# Design review: an antibody Fv against an Enterococcus YdhG-like protein

The target is a YdhG-like domain-containing protein from Enterococcus.

Target sequence: MKDINEFFSTISEPEHRKRAEELFDWTMKSYPQFNVVIKWNQPMFTDHGTFIIAYSSSKKHLSIAPETVAISAFKEAIEKSGYQHTDNIIKITWDQPIDFSLLKKIIDYNIQEKIDYTKFWRE

Starting Fv: VH: QVQLVQSGAEVKKPGSSVKVSCKASGGSFSTSAISWVRQAPGQGLEYLGEVLPLFMGTNYNKKFKGRVTITADKSTSTAYMELSSLRSEDTAVYYCARTFFGDDKKGIDEEYWGQGTMVTVSS VL: DVVMTQSPLSLPVTLGQPASISCRSSQSVDESDPPNSLNWFQQRPGQSPRRLIYKISNRDSGVPDRFSGSGSGTDFTLKISRVEAEDVGVYYCMQETNDSWTFGQGTKLEIK

The two are predicted to dock like this:
């Protein structure tokens, strides 16, 4: 998978694809300093060489992967938005609205916490 | 100390399937990629595919046309490679390899290999 | 499809002398994702492969400095400045893309 259009093409449902495009466009507009790395069928966003957040899709939901520490830090807010989550991903079903205010807080948290970070992963 | 321990040798009949396990210890299981490479007797190395357990994201060598399925179980820190519709030319040693991402600026990654699993396909 | 072609396929070397292995790729590493994903592996007899060089010229941890990689575009070289007995084995170049790893056919290094 060499570019983001190939990622979008893997999402067969048009409404799901449109939702993923909206999230990607919002992310790049809000954080023009991010670089996009596409690997393992996932767009991953980096800032100064460190991983910040990744998106993926499944039949049932859009997945947000902000690293375990970020999920722990925002656990209450994630659940208040009605999202299920694991230790590693936040699940936004295709029928749920994307809480962009929450995403902004999570991304800004990672940018700030990793401002001096040089490794790709936090762990 | 990072270790990869693979399951034992297997003898299979043509048309059947084999599932080889690769138990990882040390380092973060979720953020290391696990790749599978095989080597037929007296031959070179051939990539099968890989998984990143964080997203369960996969890449496959399309040469195998969907005969390969690679999965991971975070709870046991174990990756699996299943090869279906076995043929005599699938006789090989199957290796798992684990890659840790290092400092993205420097591009330093660490890579570790399992001991190999001999799979023999004969009638 | 990427094709990796190694030369020579068999390399007998006198102990203590230099060795040089060439690798040509059908796809420039400038087009790789990630870029410059040209790697070299060693497989000693009866052992698993071991990465020696990543991203063209970077030695992996614990690899002696007598190993060096160089090249650009489609043409790459692994050099061993002074071959030691433990260097016997098969050497593979490999190019990584998002879709696959592609190995060369291997070069068998032997002490003559």
């Amino acid at each position: 998978m060499k570019d983001i259009n190939e990622f979008f093409s893997t999402i067969s449902e048009p409404e799901h694809r449109k939702r993923a495009e909206e999230l990607f466009d919002w992310t790049m507009k809000s954080y023009p300093q991010f670089n996009v790395v596409i690997k393992w069928n996932q767009p991953m966003f980096t800032d100064h060489g460190t991983f910040i957040i990744a998106y993926s899709s499944s039949k049932k939901h859009l997945s947000i992967a902000p690293e375990t520490v970020a999920i722990s830090a925002f656990k209450e807010a994630i659940e208040k938005s009605g999202y299920q989550h694991t230790d590693n991903i936040i699940k936004i079903t295709w029928d749920q609205p994307i809480d962009f205010s929450l995403l902004k807080k999570i991304i800004d948290y990672n940018i700030q916490e990793k401002i001096d970070y040089t490794k790709f992963w936090r762990e | 100390q990072v270790q990869l321990v693979q399951s034992g040798a297997e003898v299979k009949k043509p048309g059947s399937s084999v599932k080889v396990s690769c138990k990882a210890s040390g380092g973060s299981f979720s953020t290391s990629a696990i790749s599978w490479v095989r080597q037929a007797p007296g031959q070179g190395l051939e990539y099968l595919g890989e998984v990143l357990p964080l997203f369960m994201g996969t890449n496959y060598n399309k040469k195998f046309k969907g005969r390969v399925t690679i999965t991971a179980d975070k709870s046991t820190s174990t990756a699996y490679m299943e090869l279906s519709s076995l043929r005599s030319e699938d006789t090989a040693v199957y290796y798992c390899a684990r890659t840790f991402f290092g400092d993205d600026k420097k591009g330093i990654d660490e890579e570790y290999w399992g001991q190999g699993t001999m799979v023999t396909v004969s009638s | 499809d990427v094709v990796m072609t190694q030369s020579p396929l068999s390399l007998p070397v006198t102990l203590g002398q230099p060795a040089s292995i060439s690798c040509r790729s059908s796809q420039s590493v400038d087009e790789s994702d990630p870029p410059n994903s040209l790697n070299w592996f060693q497989q000693r007899p009866g052992q698993s492969p071991r990465r020696l060089i990543y991203k063209i010229s970077n030695r992996d941890s614990g690899v002696p400095d007598r190993f060096s990689g160089s090249g650009s575009g489609t043409d790459f070289t692994l050099k061993i400045s002074r071959v030691e007995a433990e260097d016997v084995g098969v050497y593979y170049c490999m190019q990584e893309t998002n879709d696959s790893w592609t190995f060369g056919q291997g070069t068998k290094l032997e002490i003559k």

All structures and binding effects described here are computed, not measured.

## 1. H:G57→L

H:G57 in CDR-H2 lies at the fringe of target residues W40 and Q42, and this variant makes it a leucine. (H: and L: mark the binder's heavy and light chains, target residues have no prefix, and each chain is numbered sequentially.) H:G57→L is predicted to impair binding.

The variant cannot be placed reliably on the target, so its contacts are unknown. The site may lack room for a side chain, or the loop may need glycine's backbone freedom. The starting design remains the parent.

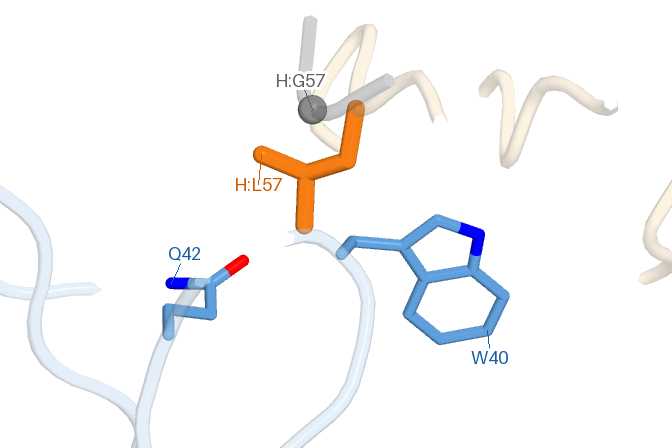
H:G57→L beside W40 and Q42, with the old side chain in gray, the new one in orange and target residues in blue. Only one of the repeated predictions is pictured each time, with dashes for its possible hydrogen bonds; the description keeps to bonds found in a majority of the models.

## 2. L:N98→E

L:N98 in CDR-L3, which only grazes K2, I38 and K39, becomes glutamate. With L:N98→E in place, predicted binding stays about level.

Despite the nearby lysines, the glutamate finds no lasting partner, and H:N59 loses its contact with W40. The carboxylate probably stays solvated, where it adds little. The parent is unchanged.

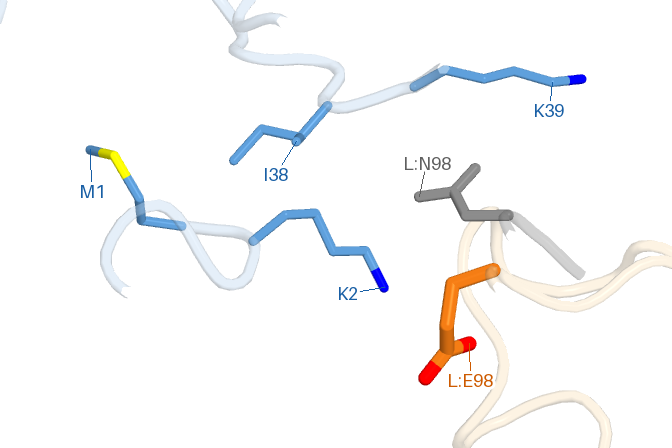
L:N98→E with target residues M1, K2, I38 and K39.

## 3. H:T31→K

H:T31 in CDR-H1 rests against W121 and hydrogen-bonds to it through its own backbone. After H:T31→K, the binder is expected to hold the target about as tightly as the parent does.

The lysine still lies against W121, but its hydrogen bond goes to the backbone of R122. H:F55 also gains contact with W121. This looks like an even trade, and the mutation is not kept.

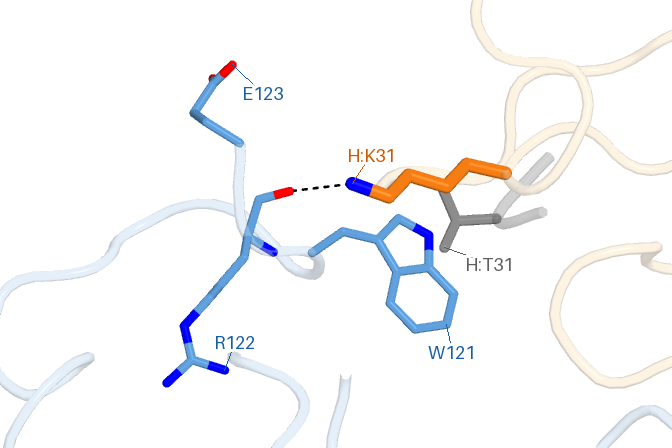
H:T31→K with target residues W121, R122 and E123.

## 4. L:N98→W

Tryptophan replaces L:N98, the asparagine loosely adjoining K2, I38 and K39. L:N98→W leaves the modelled hold on the target about as it was.

The indole lies against M1, V37 and K39, and H:E50 gains a salt bridge with K39. These added contacts do not explain the flat result, although a possibly mobile N-terminus may offer little reward for packing. The parent stays.

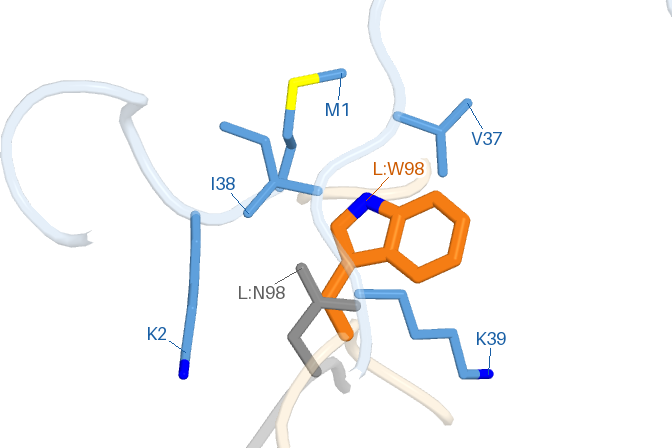
L:N98→W with target residues M1, K2, V37, I38 and K39.

## 5. L:P35→F

L:P35 in CDR-L1 has no consistent contact with the target and is changed to phenylalanine. L:P35→F is predicted to be strongly favorable for binding.

The ring settles among V37, K39, W40, M44 and F120. Elsewhere, H:E50 forms a salt bridge with K39 and L:D99 meets K2, while contacts lapse between H:F55 and A54, H:N59 and W40, and H:F101 and F120. The likely source of the gain is burial of a largely hydrophobic patch that proline does not reach. This variant becomes the parent.

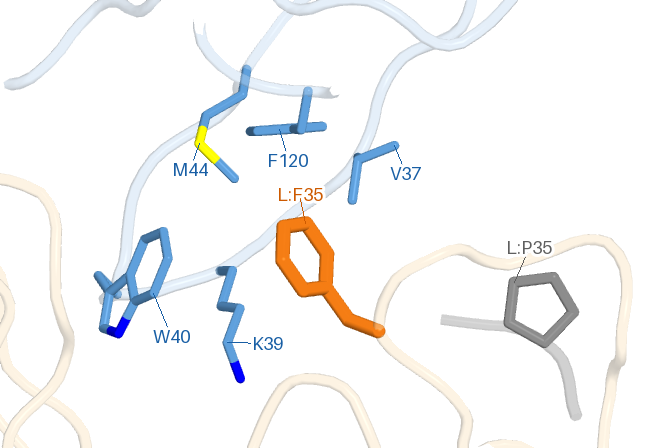
L:P35→F with target residues V37, K39, W40, M44 and F120, the old binder superimposed on the new pose.

## 6. H:L52→I/H:D104→Y

H:L52 in CDR-H2 contacts W40 and W121, whereas H:D104 in CDR-H3 has no stable partner on the target. H:L52→I/H:D104→Y is predicted to improve binding.

H:I52 retains W40 only. The tyrosine lies along H48, G49, T50, T118, K119 and F120, hydrogen-bonds to the H48 backbone and pairs backbone to backbone with T118. H:D103 also reaches T118. The H:E50 salt bridge is lost, as are the contacts of L:F35 with W40 and L:D99 with K2.

An uncharged residue may settle against these target loops more easily than aspartate, which is costly to desolvate. Neither mutation is tested alone, so the credit cannot be divided. Both are carried forward.

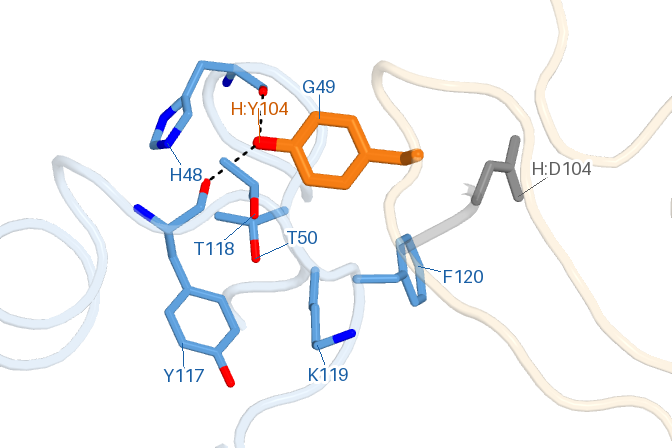
H:D104→Y with target residues H48 to T50 and Y117 to F120, the old binder superimposed on the new pose.

## 7. H:F55→G/H:N59→R

In CDR-H2, H:F55 sits among W40, Q42, A65, I89 and W121, while H:N59 just brushes N41. With H:F55→G/H:N59→R in place, predicted binding falls sharply.

Glycine keeps only a marginal contact with I89, and the arginine brings its positive charge close to K39. H:A33 and H:L54 gain some packing, but H:T31 loses its hydrogen bond to W121, and L:N98 loses those to M1 and I38. An emptied hydrophobic site and charge repulsion could each contribute. Neither mutation is kept.

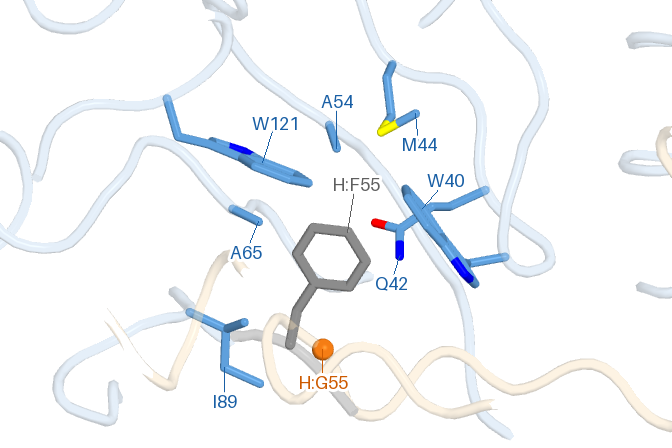
H:F55→G with target residues W40, Q42, M44, A54, A65, I89 and W121.

## 8. H:G102→L

H:G102 in CDR-H3 shares a backbone-to-backbone hydrogen bond with F120. After H:G102→L, the modelled grip on the target is about as tight as the parent's.

That bond disappears, and the leucine only skims T118 and K119. H:K105 gains contact with G49 as H:D103 leaves T118, suggesting that the loop adjusts at little net cost. Glycine stays.

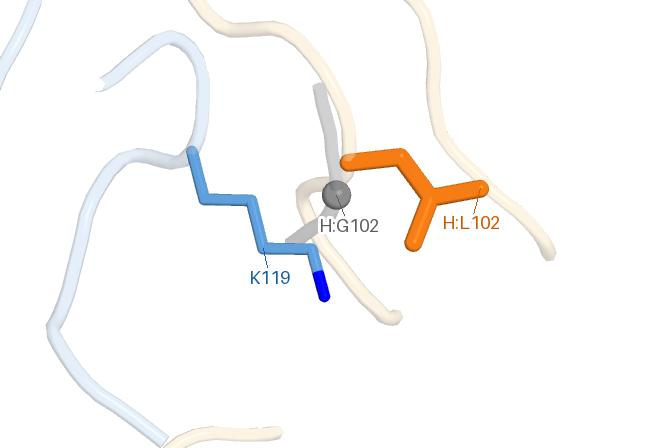
H:G102→L beside target residue K119.

## 9. H:K105→N/H:G107→F

In CDR-H3, H:K105 makes only glancing contact with H48 and T118, and H:G107 has no regular contact. H:K105→N/H:G107→F leaves the predicted hold essentially unchanged.

Neither new side chain engages the target consistently, and H:F55 loses I89. These positions probably face away from the interface, where even an aromatic ring has little to bury. The parent is retained.

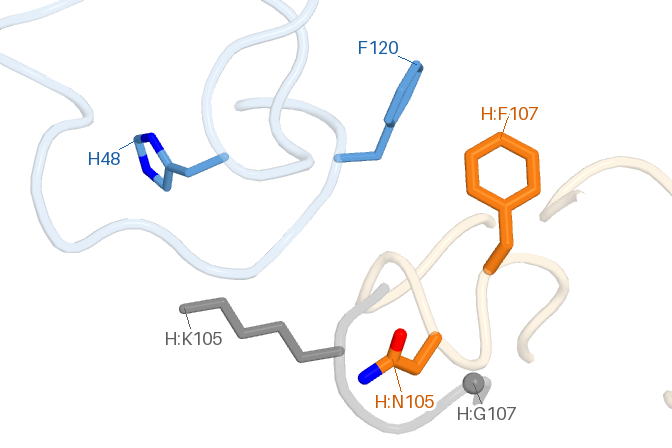
H:K105→N/H:G107→F with target residues H48 and F120.

## 10. L:E96→W

L:E96 in CDR-L3 forms a salt bridge with K39 in the starting design but only grazes it in the current parent. L:E96→W is computed to be unfavorable for binding.

The indole leans on K39, which also gains a salt bridge with H:E50 and a hydrogen bond to the L:T97 backbone, and H:K74 bonds to N88. However, H:T31 loses its hydrogen bond to W121, H:F55 its packing there, and L:N98 its bond to M1. Replacing a complementary charge with a bulky ring may shift the binder out of its better fit. The glutamate stays.

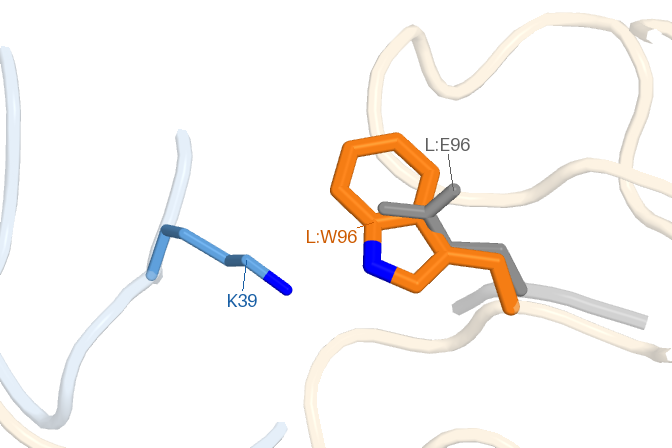
L:E96→W beside target residue K39.

## 11. L:N98→D

In the current parent, L:N98 hydrogen-bonds to the backbones of M1 and I38, and its own backbone bonds to K39. L:N98→D is expected to weaken binding.

Aspartate merely rests against M1. H:T31 loses its bond to W121 and H:F55 loses I89, while H:N59 gains W40. Unlike asparagine, a carboxylate cannot donate hydrogen bonds to backbone carbonyls, which may explain the loss. Glutamate and tryptophan are probably tolerated in variants 2 and 4 because that parent lacks these bonds. Asparagine is retained.

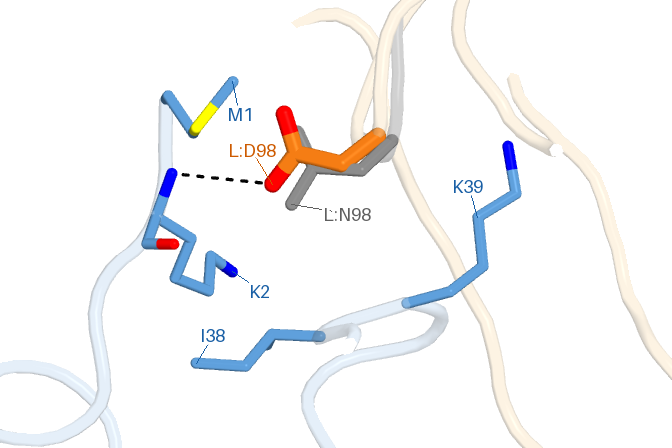
L:N98→D with target residues M1, K2, I38 and K39.

## 12. H:Y104→W

H:Y104 spans the target segments H48 to T50 and T118 to F120, with hydrogen bonds to the H48 and T118 backbones. With H:Y104→W in place, computed binding remains about level.

Tryptophan contacts G49 and F120 and bonds to the G49 backbone. H:E50 regains its salt bridge with K39, and L:P34 meets V37. The tyrosine's particular contacts therefore seem replaceable, but the parent stays as it is.

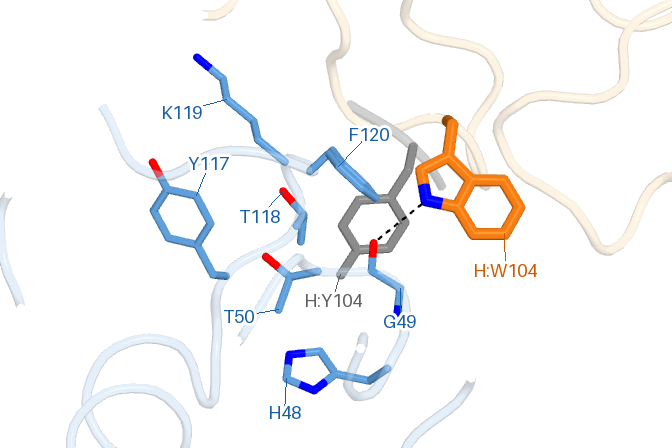
H:Y104→W with target residues H48 to T50 and Y117 to F120.

## 13. H:L54→K/H:Y104→Q

H:L54 in CDR-H2 lies against N88 and W121 and bonds to N88 through its backbone, while H:Y104 bridges the H48 and T118 loops. After H:L54→K/H:Y104→Q, the binder is predicted to hold on about as firmly as the parent.

The lysine keeps W121 and forms a salt bridge with E67. Glutamine preserves the backbone bond with T118 and the F120 contact. Other contacts shuffle, with H:E50 gaining a salt bridge to K39 and L:N98 losing its bond there. Either the new charge pairs offset the missing ring, or the ring contributes less than its footprint suggests. The pair is not carried forward.

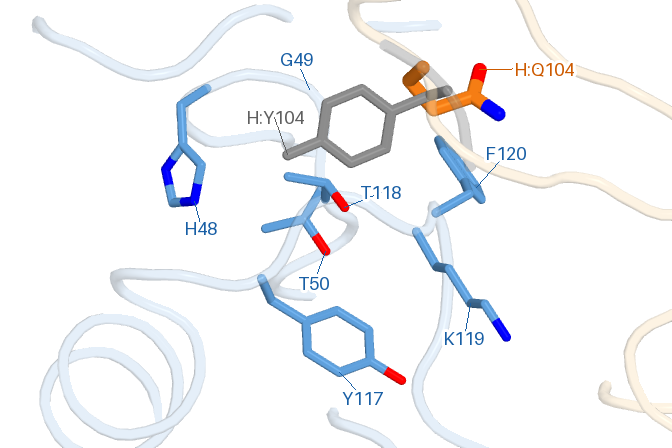
H:Y104→Q with target residues H48 to T50 and Y117 to F120.

## 14. H:I52→M/H:G102→L

H:I52 contacts W40, and H:G102 pairs with the F120 backbone. H:I52→M/H:G102→L leaves the expected hold much as it is in the parent.

Methionine reaches both W40 and W121, while the leucine again gives up the backbone bond and only skims the target. L:D99 gains a salt bridge with K2, but the H:T31 hydrogen bond and H:F55 packing at W121 are lost. Since H:G102→L is neutral alone, methionine is probably a comparable substitute for isoleucine. The parent is unchanged.

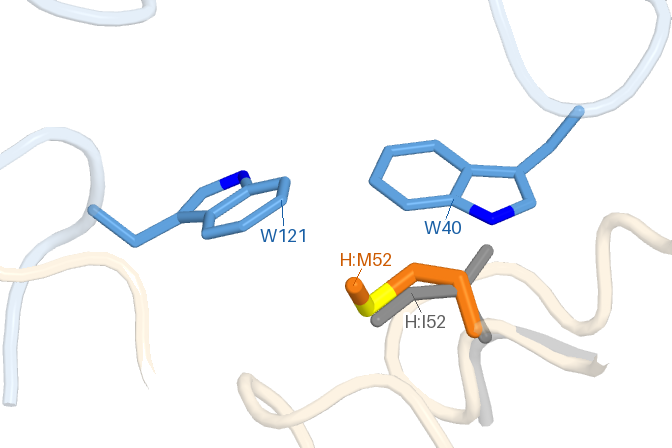
H:I52→M with target residues W40 and W121.

## 15. H:E50→V/H:F55→K

H:E50 in CDR-H2 both hydrogen-bonds to W40 and lies against it, and H:F55 contacts W40, Q42, A65, I89 and W121. H:E50→V/H:F55→K is predicted to be strongly unfavorable for binding.

No dependable arrangement of the complex emerges, so contacts cannot explain the result. Valine cannot supply the side-chain hydrogen bond, and lysine would put a charge into a mostly nonpolar site. Either or both could be responsible, and neither is kept.

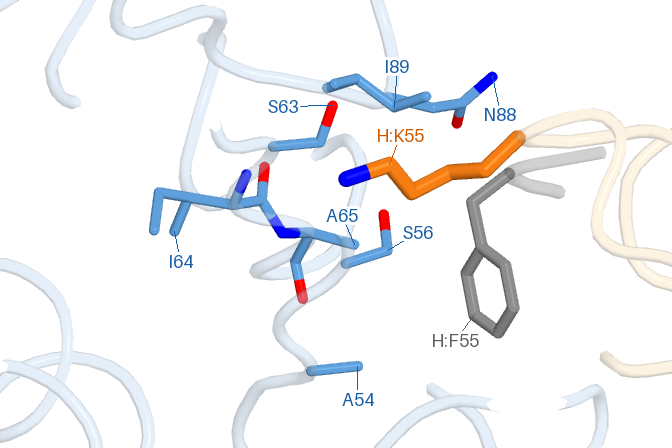
H:F55→K with target residues including A54, A65, N88 and I89, the variant superimposed on the parent's pose.

## 16. H:F55→L

Here H:F55 alone changes, trading the ring that touches W40, Q42, A65, I89 and W121 for leucine. H:F55→L is predicted to strengthen binding.

Leucine keeps W40 and Q42 and exchanges the other partners for M44, F51 and A54. A smaller, branched hydrophobe appears to fit against the target's strands better than a flat ring. The mutation is carried forward.

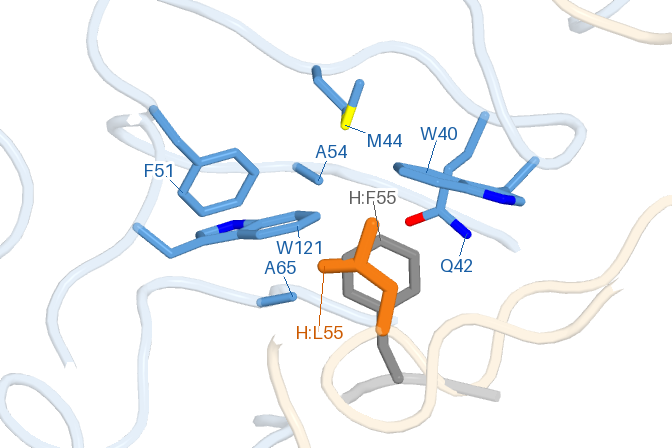
H:F55→L with target residues W40, Q42, M44, F51, A54, A65 and W121.

## The resulting design

Variant 16 is the best overall, combining H:L52→I/H:F55→L/H:D104→Y/L:P35→F. Its predicted binding is far better than that of the starting design, and its interface is modelled with confidence.

Final Fv: VH: QVQLVQSGAEVKKPGSSVKVSCKASGGSFSTSAISWVRQAPGQGLEYLGEVIPLLMGTNYNKKFKGRVTITADKSTSTAYMELSSLRSEDTAVYYCARTFFGDYKKGIDEEYWGQGTMVTVSS VL: DVVMTQSPLSLPVTLGQPASISCRSSQSVDESDPFNSLNWFQQRPGQSPRRLIYKISNRDSGVPDRFSGSGSGTDFTLKISRVEAEDVGVYYCMQETNDSWTFGQGTKLEIK

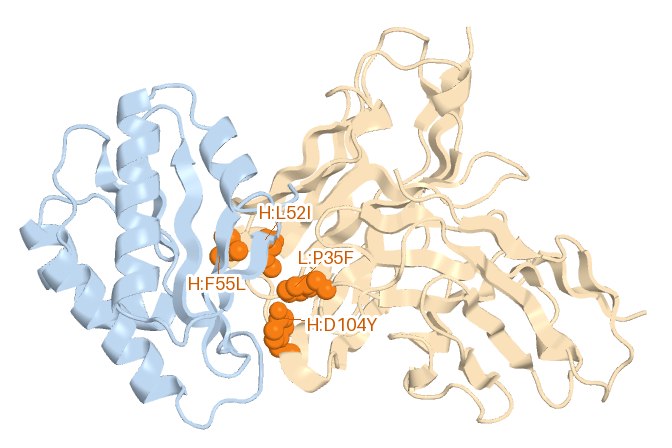
The whole final complex, with the target in pale blue, the binder in pale orange and side chains that differ from the start as orange spheres.

## What this target wants from a binder

The predictions favor hydrophobic coverage around W40 and W121. In the final model, H:I52 and H:F101 touch both tryptophans, H:T31 and H:L54 flank W121, and H:E50 hydrogen-bonds to W40. The clearest individual gains come from phenylalanine at L:35, over V37, K39, M44 and F120, and from leucine at H:55, reaching M44, F51 and A54.

Around that core, they favor glutamate at L:96 beside K39 and asparagine at L:98 to bond with the M1 and I38 backbones. Isoleucine at H:52 and tyrosine at H:104 help as a pair, but both positions appear tolerant. H:104 accepts tryptophan, or glutamine alongside H:L54→K, and its tyrosine touches only G49 in the final model. Added bulk at H:102 or H:107 brings no predicted benefit in the variants tried.

The predictions argue against leucine in place of H:G57, tryptophan at L:96 and aspartate at L:98. The largest predicted losses pair glycine at H:55 with an arginine near K39, or lysine at H:55 with removal of H:E50. Although those effects are not separated, the favored course is to keep H:55 hydrophobic, retain H:E50 and keep positive charge away from K39.